# Reading a nanobody interface, one edit at a time

Our target is an NAD(P)H-dependent oxidoreductase from bacteria, and our binder is a nanobody.

The target's sequence: MIKIALIVGSTRPQRFADVPARWIAQGAAARPDLRMETLDLRDYALPFYQEPASPLASNGVYTHPAAETWRSKIGEFDGYIATVAEYNHGPTAVMKNALDSAFYEWNRKPIAFVGYGGAGGVRAIEQLRGVAIELQMAPVKAEVNIAMEPFVGMLTQGKTPDDYEHLVKARETMFDQLVWWGNALKAARERLAQAA

The starting nanobody: QVQLQESGGGLVQAGGSLRLSCAASGNIDGFFLVGWYRQAPGKERELVAGIVRRTYLVYADSVKGRFTISRDNAKNTVYLQMNSLKPEDTAVYYCAVLNRVGPGVDKDGGYWGQGTQVTVSS

Co-folded model of the target and the binder:
């Protein structure tokens, strides 16, 4: 059983992110192959990255208490799911900053993305996949894209993600890939620790 | 500041048609949703038809194929053409321009008209 963090990737008042976040947590609760904990960026008050060294050059010591809390927390997990708002063609500033605020704690762990908005978050996710590769993560191929029709249906017509069969299928495929990569990478990390 | 004034409501027989108009004062182009809500007695206000981000049309399932929302930019007016009316369409209809919509979000980020009664007799 792998431990997954669900990172809620926006902080604005009345954000839409709570809808996919609750839905992902609900789906995860029905799965015997993973455990999930929600990490809401609102709760971490991360400063903009301003350490003297770049994230790669840090030795795991971070001078701001909020950043130390974040590094310690995200290090507890075997993999991640991020909800992804698309602001101006890219990810939110808070999501990018959260990724920048650790380095080694992300290494050799899978990540999956749940995007939403008029274009389903695809442009923001594409940029975050590059960031994940630099952090030595395994971004899984399957993603969830809550595109225009379901997005407006949820905003204006009382729909939920469960009302859309393609979203439910995409979520389950994403979970399957995340679990497969999560178990494989956890075994590899454990093997390396034994060899040291 | 925006002011909205509805017109075109009234009494009509089932199967009939009405056209609602919402004349706006002020700029409504900056709002996320421009459209029509309705409220029947004892029920919550529900979106009937809307224009999202100036271009994407949304309709309640109960009115698809019967109602058409449109906008005349020169007159700064939003229309709701209601065809094949049914008794269950009876409600007060409100024109609205809203910045925020969604689950658990109050519809307070915008402006509302006073409402116009539509009554459909069987």
């Amino acid at each position: 059983m792998i431990k997954i963090a669900l990172i809620v990737g926006s902080t604005r008042p009345q954000r839409f992110a709570d809808v996919p976040a609750r839905w992902i947590a609900q789906g995860a609760a029905a799965r015997p192959d993973l455990r999930m904990e929600t990490l809401d960026l609102r709760d971490y008050a991360l400063p903009f990255y301003q350490e003297p060294a770049s994230p790669l050059a840090s030795n795991g010591v971070y001078t701001h208490p909020a950043a130390e809390t974040w590094r310690s927390k995200i290090g507890e997990f075997d993999g991640y799911i991020a909800t992804v708002a698309e602001y101006n063609h890219g990810p939110t500033a808070v999501m990018k900053n959260a990724l920048d605020s650790a380095f080694y704690e992300w290494n050799r762990k899978p990540i999956a993305f749940v995007g939403y908005g008029g274009a389903g978050g695809v442009r923001a996710i594409e940029q975050l996949r590059g960031v994940a590769i630099e952090l030595q993560m395994a971004p899984v191929k399957a993603e969830v894209n809550i595109a225009m029709e379901p997005f407006v249906g949820m905003l204006t017509q009382g729909k939920t993600p469960d009302d859309y069969e393609h979203l439910v299928k995409a979520r389950e495929t994403m979970f399957d890939q995340l679990v497969w990569w999560g178990n494989a990478l956890k075994a590899a990390r454990e093997r390396l620790a034994q060899a040291a | 500041q925006v002011q909205l004034q509805e017109s075109g409501g009234g009494l009509v027989q089932a199967g009939g048609s009405l056209r609602l108009s919402c004349a706006a004062s002020g700029n409504i182009d900056g709002f996320f949703l421009v459209g029509w809500y309705r409220q029947a007695p004892g029920k919550e206000r529900e979106l009937v038809a809307g224009i999202v981000r100036r271009t994407y049309l949304v309709y309640a399932d109960s009115v698809k194929g019967r109602f058409t929302i449109s906008r005349d930019n020169a007159k700064n007016t939003v229309y709701l053409q209601m065809n094949s009316l049914k008794p269950e369409d009876t409600a007060v209809y409100y024109c609205a321009v809203l910045n925020r919509v969604g689950p658990g979000v109050d519809k307070d980020g915008g402006y509302w008209g006073q409402g116009t009664q539509v009554t459909v007799s069987s």

Everything you will hear about structure and binding was calculated by computer; none of it was measured in a laboratory.

## 1. Tyrosine 59 to glycine, arginine 100 to serine

Residues are counted straight along each chain. The first design carried two edits: tyrosine 59 to glycine, in the binder's second loop (CDR2), and arginine 100 to serine, in its third (CDR3). Tyr59 only grazed the target's Gln157. Arg100 did more, hydrogen bonding to the target's Gln14 while sitting close to the target's Arg12, a residue of the same charge.

The pair was expected to hurt binding, so the starting nanobody remained the best design so far. The model gave no dependable placement for either new residue. A likely reason is lost reach: glycine has no side chain, and serine's is short. Since the edits came together, we can't divide the blame.

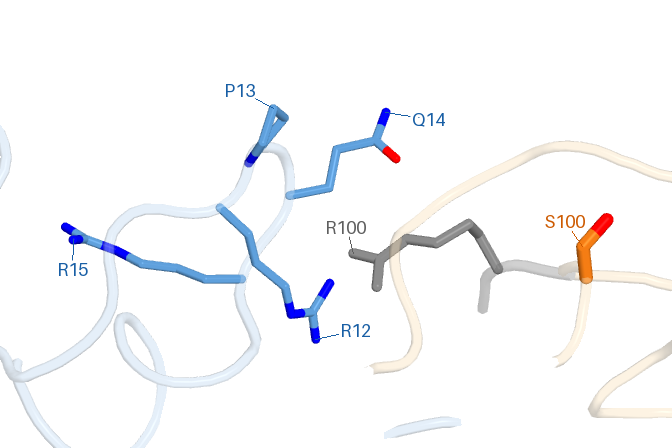
Arginine 100 to serine, with the old side chain in gray, the new one in orange and the target's Arg12, Pro13, Gln14 and Arg15 in blue; the variant is laid onto the earlier design's pose. Throughout, dashed lines are the polar contacts of just the one model drawn; the text goes by what most predictions agree on, which may be fewer bonds.

## 2. Aspartate 29 to serine, valine 58 to aspartate

Next came aspartate 29 to serine, in the first loop (CDR1), and valine 58 to aspartate, in CDR2. Asp29 had no steady contact with the target. Val58 rested against the target's Val152.

This design outperformed its parent in silico, and both edits were carried forward. Ser29 still touched nothing steadily. Asp58 kept the contact with Val152 and added hydrogen bonds to the target's Thr156 and Gln157. Those bonds probably account for the gain, because a polar side chain can satisfy polar neighbors in a way valine cannot. The contacts point to position 58, though the two edits were never separated.

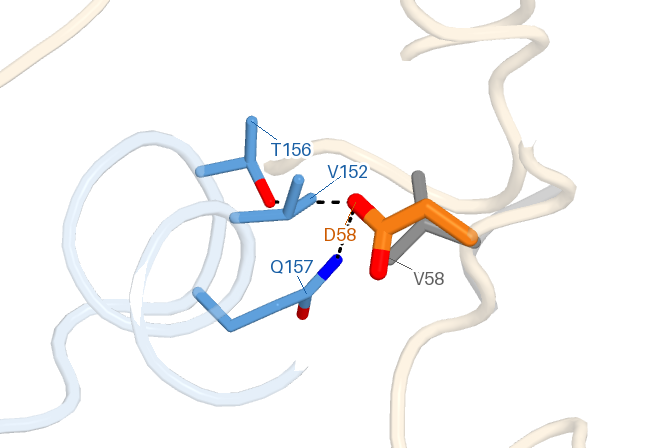
Valine 58 to aspartate, beside the target's Val152, Thr156 and Gln157.

## 3. Arginine 53 to tyrosine, valine 105 to tryptophan

Here arginine 53, in CDR2, became tyrosine, and valine 105, in CDR3, became tryptophan. Arg53 had made only glancing contact with the target's Gly118 and Met148. Val105 sat against the target's Gln14.

The two edits were expected to make little difference, and the best design so far stayed in place. Tyr53 did settle against the target's Met148 and Phe151, while Trp105 held the same Gln14 contact that valine had. An aromatic ring at 53 seems able to meet this greasy patch, but the extra contact brought no predicted advantage in this pairing. The contacts alone don't say why.

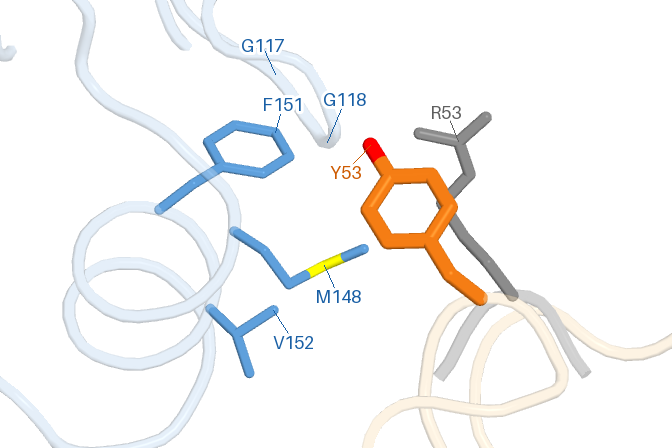
Arginine 53 to tyrosine, near the target's Gly117, Gly118, Met148, Phe151 and Val152.

## 4. Tyrosine 56 to glycine, aspartate 106 to tyrosine

This design changed tyrosine 56 to glycine, in CDR2, and aspartate 106 to tyrosine, in CDR3. Tyr56 lay against the target's Met148 and Val152. Asp106 merely brushed the target's Gln14.

The result underperformed badly in silico, and neither edit was kept. No trustworthy position emerged for either new residue. Glycine takes away the whole aromatic side chain that had covered Met148 and Val152, which may explain much of the fall. Still, the change at 106 came along with it, and its share is unknown.

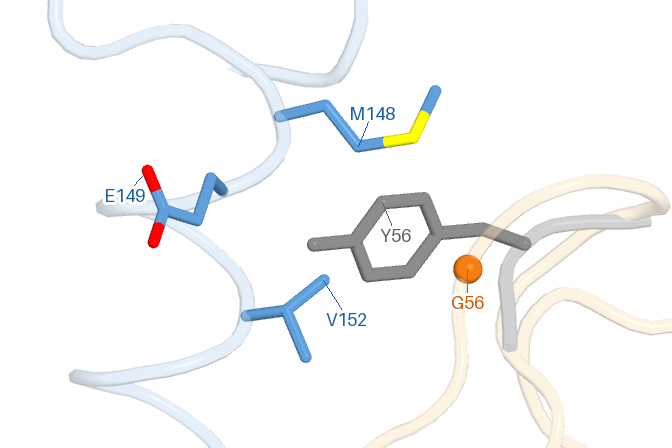
Tyrosine 56 to glycine, facing the target's Met148, Glu149 and Val152.

## 5. Tyrosine 59 to arginine

Now a single edit, tyrosine 59 to arginine, back in CDR2. As before, Tyr59 had only a light touch on the target's Gln157.

Arginine was expected to hurt binding severely, and the best design so far was unchanged. The modelled complex was too uncertain to assign Arg59 any contacts. The edit replaces an aromatic ring with a charged, flexible chain, and that change of character is probably unwelcome here. So slight a contact doesn't explain so large a drop, however. What this design does show is that tyrosine 59 can matter in the prediction even when its visible contact is small.

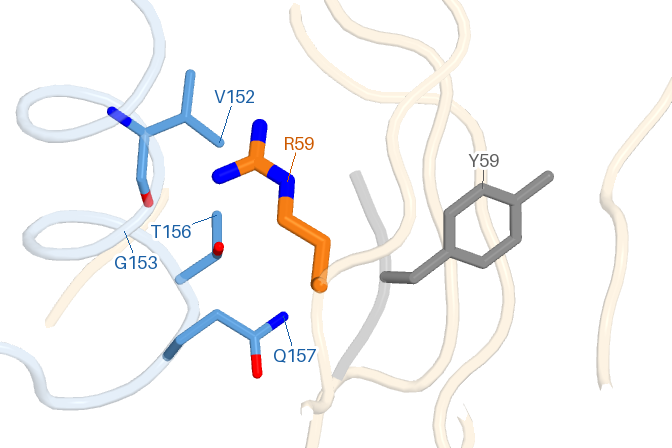
Tyrosine 59 to arginine, with the target's Val152, Gly153, Thr156 and Gln157; the variant is laid onto the earlier design's pose.

## 6. Valine 101 to arginine, glycine 102 to leucine

Two neighbors in CDR3 changed together: valine 101 to arginine and glycine 102 to leucine. Val101 lightly touched the target's Leu155 and Thr156. Gly102 paired with the target's Leu155 through a hydrogen bond, backbone to backbone.

In silico, this design fell far behind its parent, and both edits were dropped. Neither replacement could be placed reliably. One plausible cause is the charge brought in at 101, since arginine is a poor match for a greasy residue like Leu155. The leucine at 102 may have done harm too, and nothing here separates them.

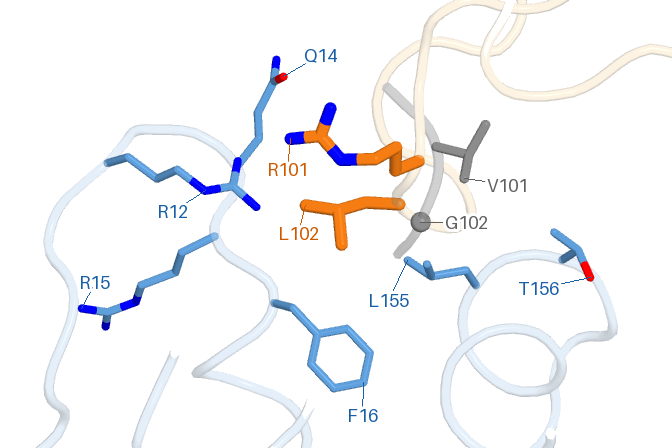
Valine 101 to arginine and glycine 102 to leucine, near the target's Arg12, Gln14, Arg15, Phe16, Leu155 and Thr156.

## 7. Phenylalanine 32 to glycine, tyrosine 56 to tryptophan

This time phenylalanine 32, in CDR1, became glycine, and tyrosine 56, in CDR2, became tryptophan. Phe32 packed against the target's Leu155, and Tyr56 covered the target's Met148 and Val152.

The pair was expected to hurt a great deal, so the best design so far stood. Gly32 had no steady contact. Trp56 kept both of tyrosine's partners and added the target's Glu149, while Arg53 gained a contact with Phe151. Elsewhere, the backbone bond between Gly102 and Leu155 disappeared. Losing the greasy ring at 32 is a reasonable suspect, but tryptophan 56 isn't cleared, because more contacts don't guarantee a better prediction.

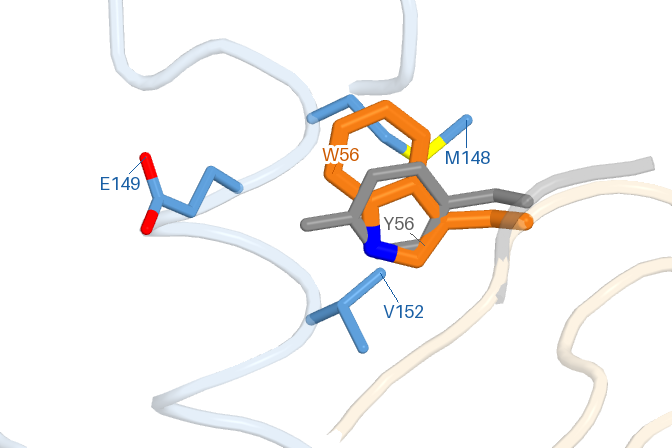
Tyrosine 56 to tryptophan, against the target's Met148, Glu149 and Val152.

## 8. Glycine 104 to threonine

Glycine 104, in CDR3, was changed to threonine. The glycine had barely met the target's Gln14.

The computed outcome was about level, and the edit was not carried forward. Thr104 made no steady contact, and neighboring Val105 let go of Gln14. With so little contact at 104 to begin with, there was probably little to lose. The level result also suggests that Val105's hold on Gln14 was not essential.

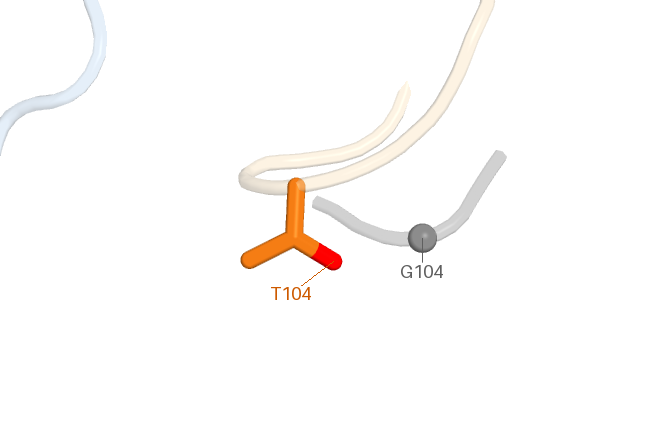
Glycine 104 to threonine, with the old binder laid onto the new pose and no target residue close enough to be drawn.

## 9. Leucine 33 to histidine, glycine 104 to leucine

The next design took leucine 33 to histidine, in CDR1, and glycine 104 to leucine, in CDR3. Leu33 skimmed the target's Thr156, and Gly104 had its slight contact with the target's Gln14.

Together they were expected to weaken binding strongly, and the best design so far held its place. The model could not settle on contacts for either residue. Histidine is more polar than leucine, which may suit position 33 poorly, while leucine at 104 adds bulk where glycine had none. Either could be responsible, and the old contacts were too light to account for the size of the loss.

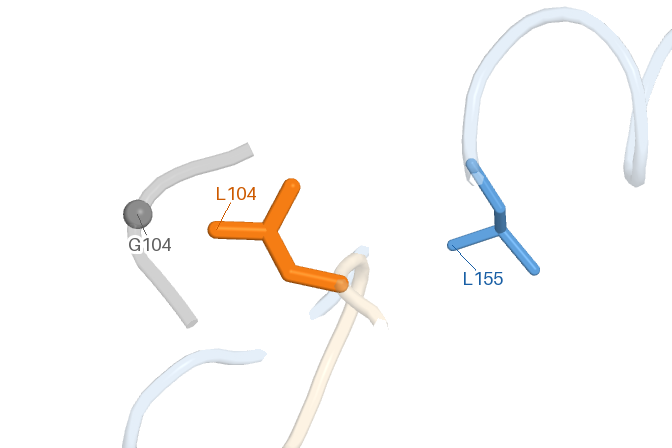
Glycine 104 to leucine, near the target's Leu155, with the variant laid onto the earlier design's pose.

## 10. Proline 103 to glycine

One edit again: proline 103 to glycine, in CDR3. Pro103 had loose contact with the target's Val19, Met154 and Leu155.

This design outperformed the previous best in silico, and glycine 103 was carried forward. It formed a backbone-to-backbone hydrogen bond with the target's Gln14, and the whole binder shifted its pose. Arg100 now packed against Leu155. In exchange, Phe32 lost its contact with Leu155, Gly102 lost its backbone bond there, and Val105 left Gln14. Glycine is more flexible than proline, which may have let the loop settle differently. The trade also shows that an individual contact can go while the prediction improves.

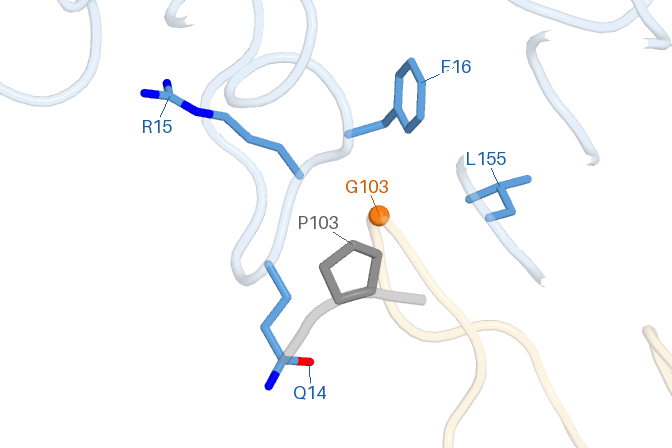
Proline 103 to glycine, by the target's Gln14, Arg15, Phe16 and Leu155, with the old binder laid onto the new pose.

## 11. Arginine 100 to tyrosine, glycine 102 to proline

In the shifted CDR3, arginine 100 became tyrosine and glycine 102 became proline. Arg100 packed on the target's Leu155, still near the like-charged Arg12. Gly102 now shared a backbone-to-backbone hydrogen bond with the target's Gln14.

The combination underperformed by a wide margin in silico, and both edits were set aside. Tyr100 looked good on paper: it kept Leu155, and its side chain hydrogen bonded to the backbone of Gln14. Pro102 touched Gln14 but no longer made the backbone bond. Proline's rigidity may be the trouble, though tyrosine's part can't be ruled out.

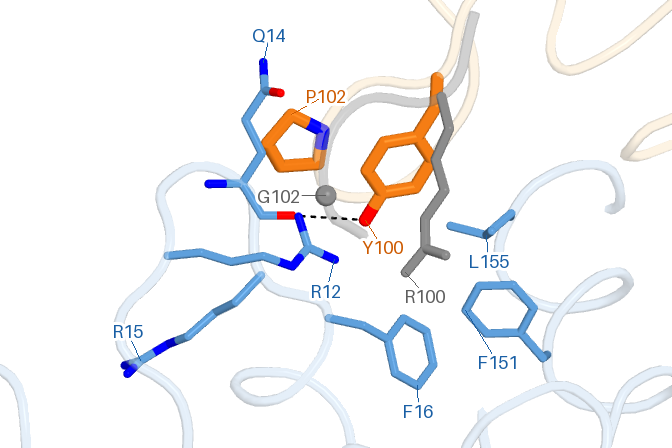
Arginine 100 to tyrosine and glycine 102 to proline, with the target's Arg12, Gln14, Arg15, Phe16, Phe151 and Leu155.

## 12. Arginine 53 to phenylalanine, lysine 107 to leucine

Position 53 in CDR2 came up again, this time as arginine 53 to phenylalanine, together with lysine 107 to leucine in CDR3. Arg53 only grazed the target's Phe151, and Lys107 had no steady contact.

These edits were expected to help, and both joined the best design so far. Phe53 packed against four target residues: Met148, Phe151, Val152 and Leu155. Phe32 now met Leu155 and Thr156, and Leu33 rested on Thr156. A greasy ring among mostly greasy neighbors is the likely source of the gain. Leu107 still touched nothing steadily, but its contribution was not tested alone.

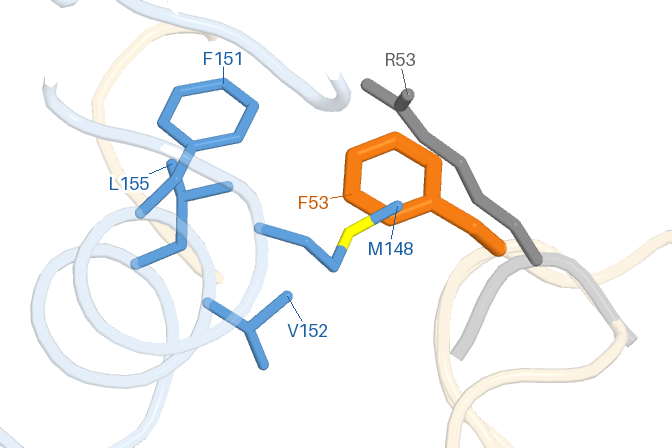
Arginine 53 to phenylalanine, among the target's Met148, Phe151, Val152 and Leu155.

## 13. Phenylalanine 53 to glycine, glycine 103 to proline

This design changed phenylalanine 53 to glycine and glycine 103 to proline. Phe53 had its four partners, Met148, Phe151, Val152 and Leu155. Gly103 lay lightly along the target's Gln14, Arg15, Phe16, Met154 and Leu155.

It was expected to hurt, and the best design so far was kept. Gly53 made no steady contact, and Val52 lost its hold on the target's Thr156. Pro103 did pack against Phe16 and Val19. The likeliest cost is the missing aromatic side chain at 53, but proline at 103 may have contributed.

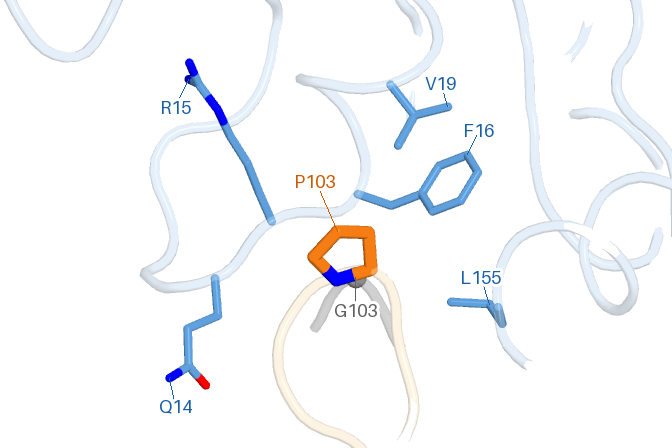
Glycine 103 to proline, near the target's Gln14, Arg15, Phe16, Val19 and Leu155.

## 14. Arginine 100 to lysine

Arginine 100 was changed to lysine, alone. The arginine packed on the target's Leu155 and sat near Arg12, positive beside positive.

The change was expected to be nearly neutral, and arginine stayed. Lys100 reproduced both features, the packing and the awkward closeness to Arg12. That fits simple chemistry: both side chains are long and positively charged.

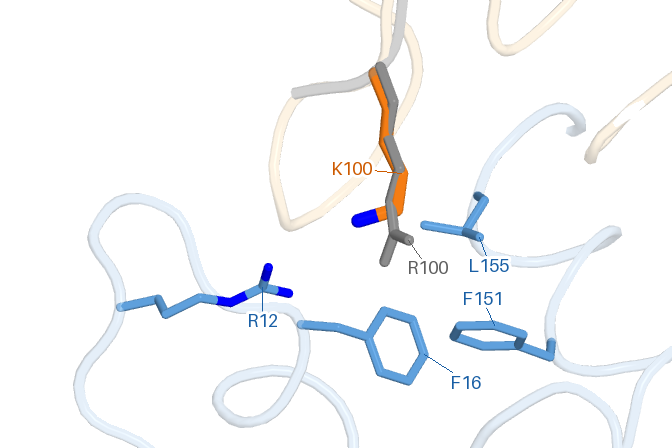
Arginine 100 to lysine, beside the target's Arg12, Phe16, Phe151 and Leu155.

## 15. Aspartate 58 to arginine, arginine 100 to aspartate

Two charges were reversed here: aspartate 58 to arginine and arginine 100 to aspartate. Asp58 touched the target's Val152 and hydrogen bonded to Thr156 and Gln157. Arg100 packed on Leu155 near Arg12.

The design was expected to bind far less well, and neither edit was adopted. No convincing contacts could be assigned to either residue. Losing aspartate's hydrogen bonds at 58 is a sensible partial explanation. On charge alone, aspartate near Arg12 might have seemed attractive, yet it brought no rescue in this pairing.

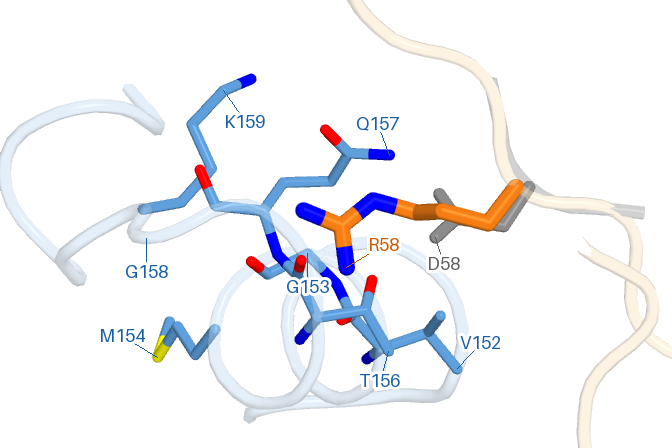
Aspartate 58 to arginine, near the target's Val152, Gly153, Met154, Thr156, Gln157, Gly158 and Lys159, with the variant laid onto the earlier design's pose.

## 16. Leucine 33 to tyrosine

Leucine 33, in CDR1, became tyrosine. By now Leu33 was packed against the target's Thr156.

Tyrosine underperformed in silico, so leucine remained. Tyr33 had no steady contact with the target, although Tyr59 gained a hydrogen bond from its own backbone to Gln157. The larger, more polar side chain probably fits this spot less well than compact, greasy leucine, and the new bond did not make up the difference.

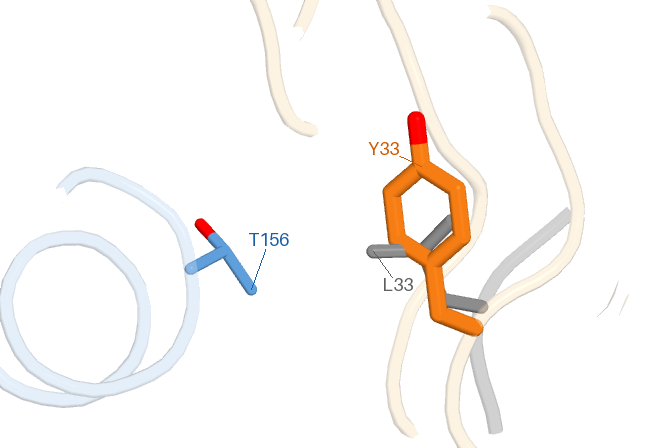
Leucine 33 to tyrosine, near the target's Thr156.

## 17. Tyrosine 56 to leucine

Finally, tyrosine 56 was changed to leucine with nothing else altered. Tyr56 was covering the target's Met148, Glu149 and Val152.

Leucine was expected to hurt badly, and tyrosine was retained. Leu56 still packed on Met148 and Val152 but lost Glu149. Val52 also released Thr156, and the salt bridge between the binder's Lys64 and Glu149 vanished. Leucine is greasy but has no aromatic ring, so greasiness alone was probably not enough here.

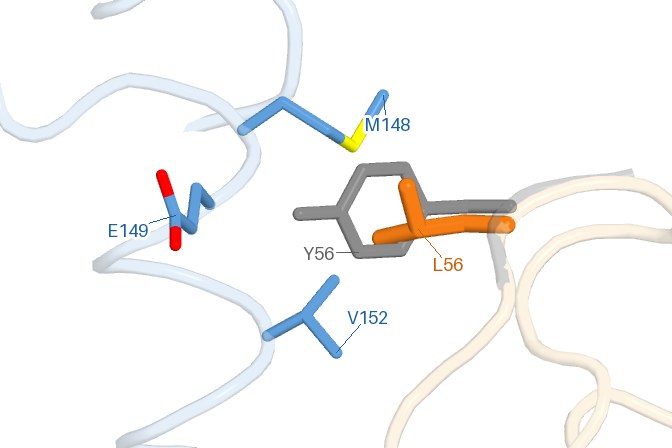
Tyrosine 56 to leucine, facing the target's Met148, Glu149 and Val152.

## The design we ended with

The overall best was the design from section 12, predicted to be far better than the starting nanobody. It carries serine 29, phenylalanine 53, aspartate 58, glycine 103 and leucine 107.

Its sequence: QVQLQESGGGLVQAGGSLRLSCAASGNISGFFLVGWYRQAPGKERELVAGIVFRTYLDYADSVKGRFTISRDNAKNTVYLQMNSLKPEDTAVYYCAVLNRVGGGVDLDGGYWGQGTQVTVSS

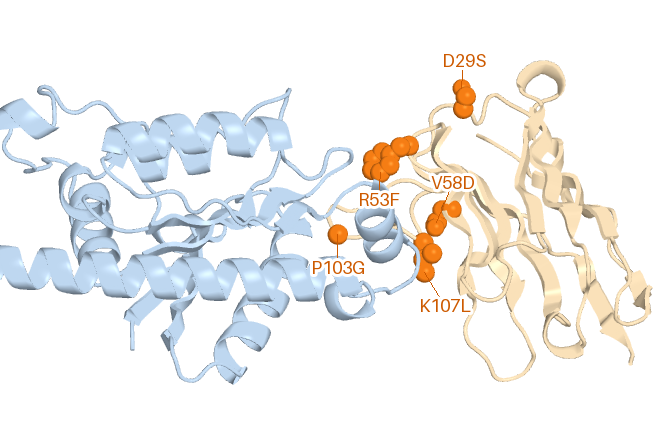
The whole final complex, with the target in pale blue, the binder in pale orange and the side chains that differ from the start shown as orange spheres.

## What this target wants from a binder

The predictions favor a binder that covers the greasy helix surface around the target's Met148, Phe151, Val152 and Leu155, then satisfies the polar residues at its edge. Position 53 suits phenylalanine. Tyrosine there was merely neutral in its pairing, and glycine came with a loss. Position 56 wants tyrosine: leucine alone was predicted to be much worse, and glycine and tryptophan each failed in company. Position 33 favors leucine over tyrosine, and probably over histidine. Phenylalanine 32 looks useful, although its contact with Leu155 came and went.

At the polar edge, aspartate 58 is favored for its hydrogen bonds to Thr156 and Gln157. Tyrosine 59 should stay, even though its contacts don't show why. The final model also has salt bridges from the binder's Asp61 to Lys159 and from its Lys64 to Glu149; neither binder residue was edited, so keeping them is the cautious choice.

In CDR3, glycine is preferred to proline at 103, and glycine 102 is best left alone, since both designs that changed it did poorly alongside other edits. Position 100 accepts arginine or lysine; serine, tyrosine and aspartate appeared only in losing pairs. Position 104 tolerated threonine, while leucine there remains doubtful.

What to avoid, then, is arginine at 59, loss of the aromatic ring at 56 and, more tentatively, positive charge at 58 or 101. And count contacts with caution: several designs gained them without any predicted benefit.